User: The target is a nuclear transport factor 2 family protein from Actinomadura.

Target sequence: MTADNKSIVQRALAELLQTGSVDALEPLLSDDFLHHRPDSTSKTKAEWLAAVQSALTPLAGMQVEIEHLLADGDHVVMHSRRRLPDGGPETAVIDIWRIDGGLIAECWETIEPAAQAAANLTWWEPVR

Starting minibinder: SDLSGMSREELEALLAEKEEQAIQYARAILKSFRELRELQRELEESSGDDREELEEQIEVTEGRIQFYWELFVETAKQIRAIEERLQQ

Model: All structures and binding changes here come from a prediction model's assessment of each variant, not from measurement.

User: What does Q66A, in the binder's second helix, do?

Model: It is predicted to be harmless, scarcely differing from the starting design, which remains the parent. Neither glutamine nor alanine makes a steady contact with the target, so shortening the side chain seems to cost nothing.

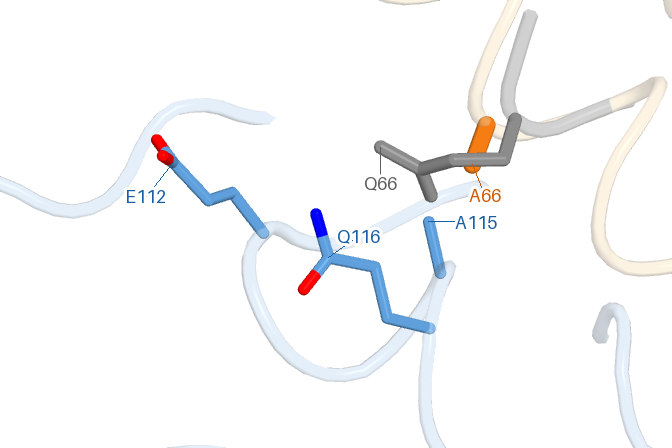
Q66A near target E112, A115 and Q116, with the old side chain gray, the new one orange and target residues blue. Throughout, dashed lines are the polar contacts of just the one model drawn; a bond that most other predictions lack is treated as absent in the text.

User: And R27K, in the first helix?

Model: This is predicted to be harmful, so R27 stays. Lysine preserves arginine's salt bridge with target D72, but contacts shift elsewhere. Binder L30 and F33 gain target I96 and T110 respectively, while binder F33, L36 and R37 lose their links to target R37, P38 and S42. The shorter lysine may hold the helix a little differently.

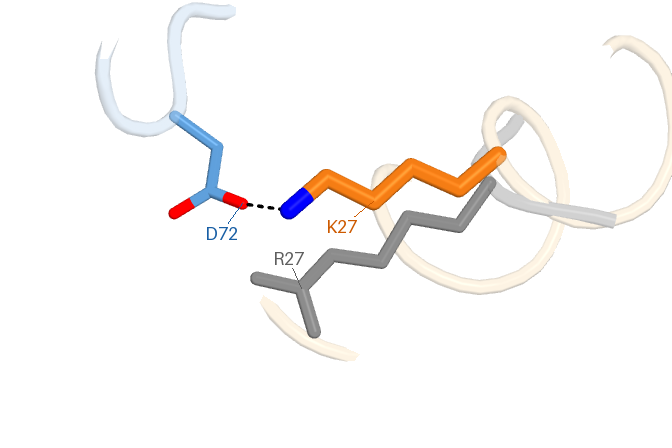
R27K beside target D72.

User: What about A26K, next door?

Model: It is predicted to be severely damaging and is dropped. Alanine rests against target V77, whereas the lysine variant cannot be placed reliably on the target. A long, charged side chain probably does not fit this tight, hydrophobic spot.

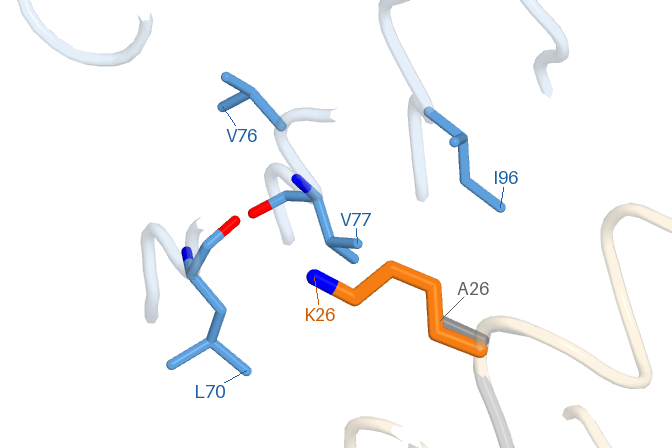
A26K laid onto the parent's pose, with target L70, V76, V77 and I96.

User: How does E62Y/I82V, both in the second helix, fare?

Model: The pair is predicted to boost binding and becomes the parent. Binder E62 only grazes target P38, while tyrosine lies against it, as aromatic rings often do with proline. Position 82 has no steady target contact before or after. The tyrosine offers a plausible explanation, but the changes come together, so neither can take the credit alone.

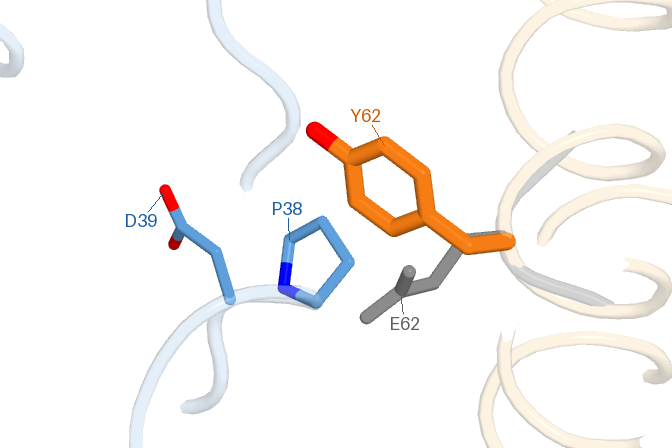
E62Y beside target P38 and D39.

User: What happens with A26V?

Model: It is predicted to diminish binding, and alanine stays. Valine keeps the contact with target V77 and adds target I96, which binder L30 now reaches too. More contact need not mean a better fit: the branched side chain may crowd the site, and valine also suits helices less well.

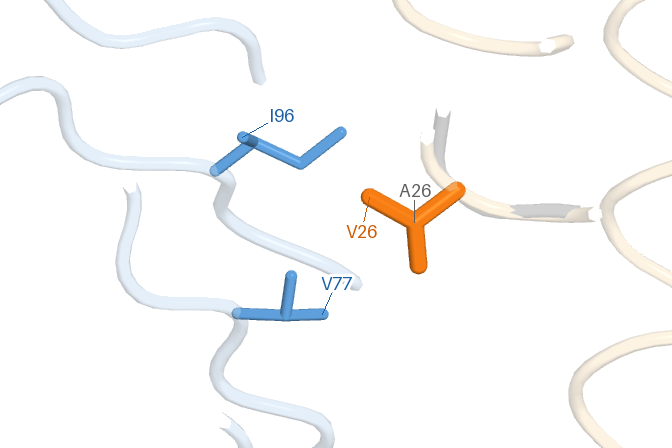
A26V with target V77 and I96.

User: What does R27K do on this parent?

Model: Here it is predicted to be very harmful, and it is set aside again. The salt bridge with target D72 survives, so the contacts do not explain the size of the drop. Both results suggest that arginine's reach or its broad guanidinium group matters beyond its charge.

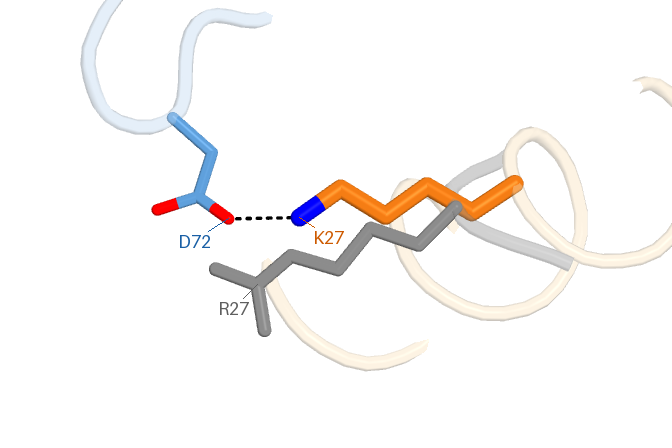
R27K and target D72.

User: And E19I, earlier in the first helix?

Model: It is predicted to diminish binding sharply, so E19 is kept. Glutamate leans on target L70, but isoleucine finds no steady partner. The binder shifts, with its L36 and Y62 leaving target P38 and its I79 leaving target H68. Glutamate's longer, flexible side chain may help seat the helix in a way that isoleucine cannot.

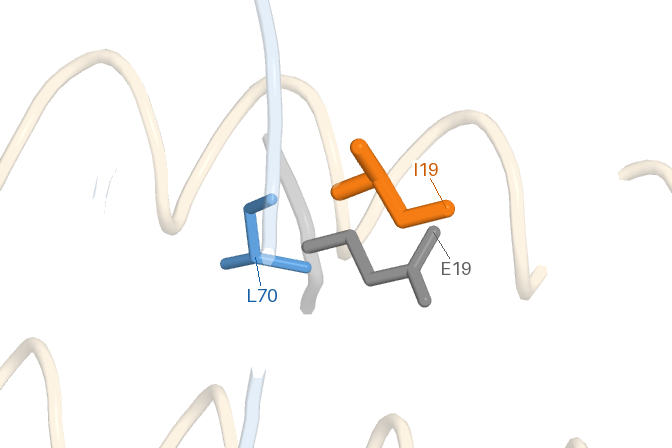
E19I near target L70.

User: What about L30D, midway along that helix?

Model: This one is predicted to be highly damaging and is discarded. Leucine nestles against target H75 and W108, while aspartate retains only W108. Binder F33 gains target T110 but loses target H36 and R37, and binder E19 loses target L70. A short, charged group probably covers this patch poorly and is costly to shield from water.

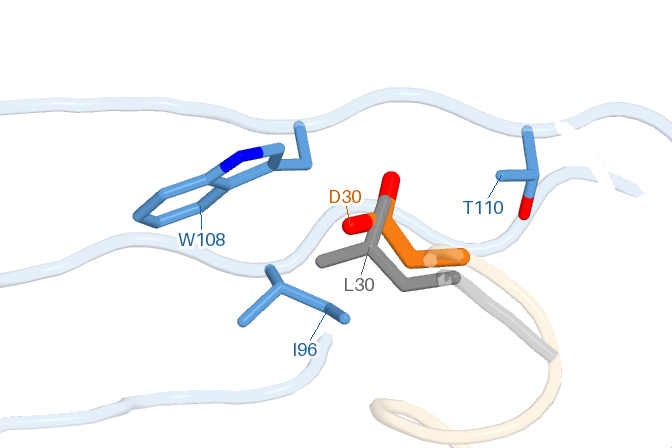
L30D with target I96, W108 and T110, the parent laid onto the variant's pose.

User: How does R27H compare?

Model: It is predicted to be very harmful, leaving the parent unchanged. The salt bridge to target D72 becomes a hydrogen bond. Histidine is shorter and mostly uncharged, and together with the lysine results this suggests that the site needs both arginine's charge and its shape.

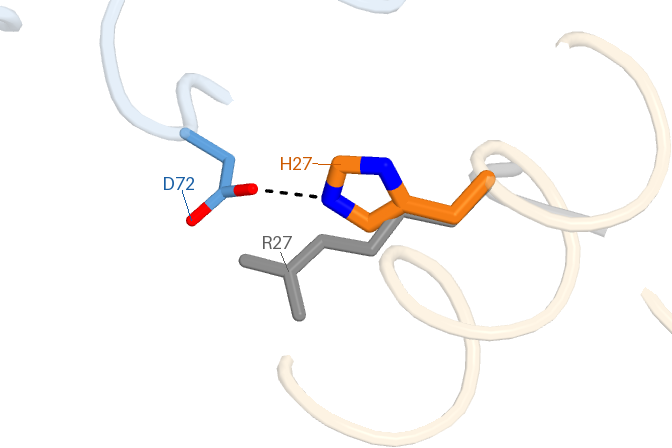
R27H beside target D72.

User: And E83V, near the end of the second helix?

Model: The change is predicted to be harmful and is not carried forward. Glutamate just brushes target H68, and valine has no steady target contact. So small a difference does not readily explain the outcome.

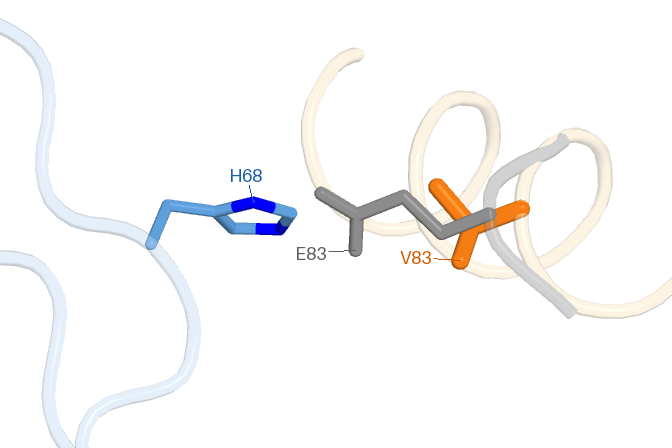
E83V near target H68.

User: What does I23E do in the first helix?

Model: It is predicted to be severely damaging, so I23 stays. Isoleucine sits against target L70 and D72, but with glutamate the model finds no dependable binding arrangement. The likely reasons are lost hydrophobic contact and a negative charge placed beside that of D72.

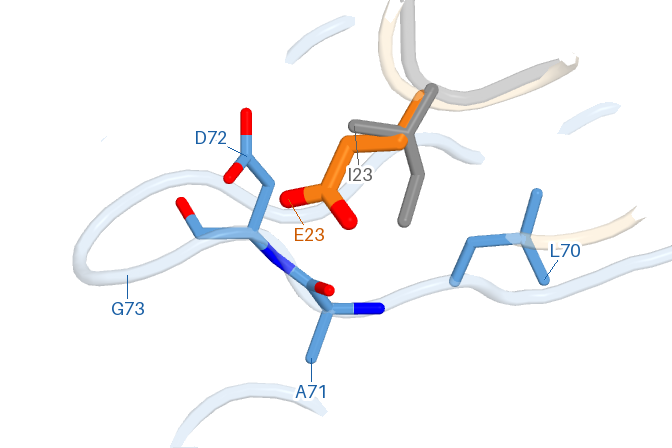
I23E laid onto the parent's pose, with target L70, A71, D72 and G73.

User: What about Y62Q?

Model: It is predicted to be advantageous and becomes the parent. Where tyrosine lies against target P38, glutamine hydrogen-bonds to that residue's backbone. Binder L36 and Q40 also gain contact with target S40, and binder R37 settles against target H36. Glutamine's amide can donate a hydrogen bond to a backbone carbonyl, which the original glutamate normally cannot, and this may suit the loop better than a ring does.

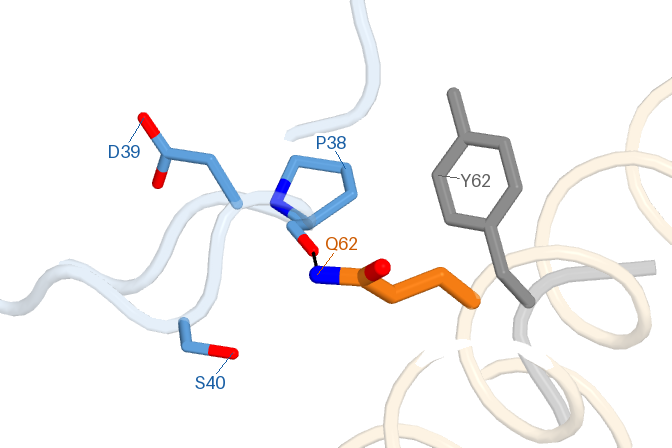
Y62Q with target P38, D39 and S40.

User: And W69S, in the middle of the second helix?

Model: This is predicted to be helpful, and the variant takes over as parent. Tryptophan spans target A92, I94, T110 and E112 and hydrogen-bonds to the backbone of T110. Serine makes only a hydrogen bond to T110, but binder E70 now meets target E112, and binder A76 meets target H79. Removing the bulky ring may let the helix settle closer to the target's strands.

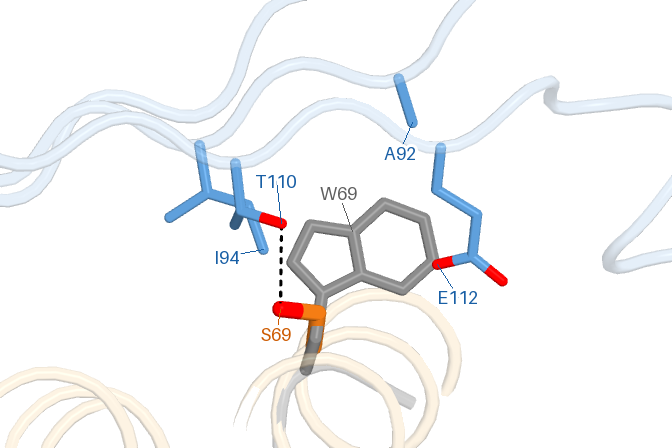
W69S with target A92, I94, T110 and E112.

User: How does A26L/I65P, one change in each helix, fare?

Model: It is predicted to diminish binding greatly, and both changes are dropped. Leucine touches target I96 as well as alanine's partner V77. Binder I65 rests on target P38, whereas proline only skims P38 and T110. Binder F33 and V73 gain contacts, but binder L36 loses target P38 and S40, and binder R37 loses its close fit with target H36. Crowding at 26 would agree with the earlier variants, and proline tends to disrupt helices, but their effects cannot be separated here.

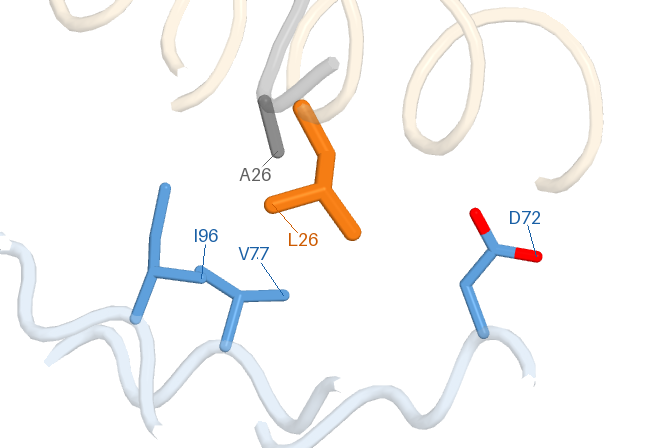
A26L with target D72, V77 and I96.

User: What about L30M/L36R, both in the first helix?

Model: The pair is predicted to be tolerated, with no clear gain, so the parent stands. Methionine keeps leucine's contacts with target H75 and W108 and adds I96. Arginine gives up leucine's contact with target P38 but stays against target S40 and hydrogen-bonds to it. Elsewhere, binder Q66 gains a hydrogen bond to target E112, while binder F33 and Q62 lose their links to target P38. These gains and losses may roughly cancel.

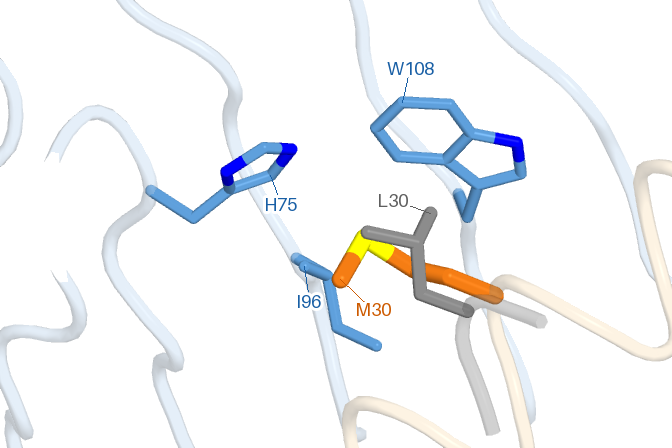
L30M with target H75, I96 and W108.

User: And E55R, in the second helix?

Model: It is predicted to be harmless but brings no clear benefit, so it is not kept. Neither side chain has a steady target contact, which probably explains why the charge reversal matters little. Binder Q62 loses a hydrogen bond to target S40 and binder E70 loses contact with target E112, without evident cost.

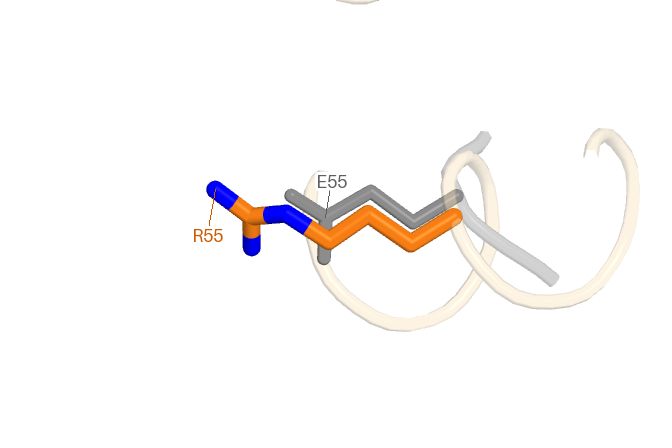
E55R, with no target residue close enough to be drawn.

User: Which design is best overall, and what does this target want?

Model: The best carries E62Q/W69S/I82V. It has a confidently modelled interface and is predicted to bind far better than the starting design.

Final sequence: SDLSGMSREELEALLAEKEEQAIQYARAILKSFRELRELQRELEESSGDDREELEEQIEVTQGRIQFYSELFVETAKQIRAVEERLQQ

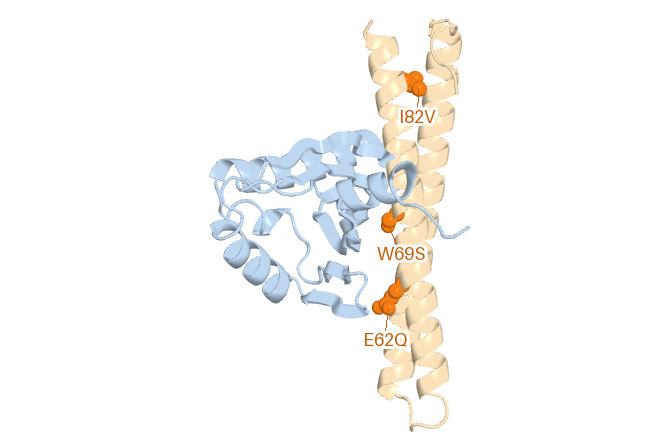
The final complex, with the target pale blue, the binder pale orange and the side chains that differ from the start as orange spheres.

On the binder's first helix, the predictions favor glutamate at 19 and hydrophobic isoleucine at 23 against target L70, a small alanine at 26 against target V77, and arginine specifically at 27 for target D72. Position 30 suits a hydrophobic side chain against target H75 and W108: leucine, or perhaps methionine, which is tested only in a pair.

On the second helix, they favor glutamine at 62, bonding to target P38 and S40, and a small, polar serine at 69, bonding to target T110. Binder F33, against target H36, R37, P38 and W108, and binder F72, against target L70, V77, H79 and I94, also carry the modelled interface, though neither is varied.

The predictions argue against negative charge at binder positions 23 and 30, larger side chains at 26, lysine or histidine at 27, isoleucine at 19, valine at 83 and probably proline at 65. Positions 55 and 66 accept the changes tried. Throughout, a side chain's fit appears to matter more than how much of the target it touches.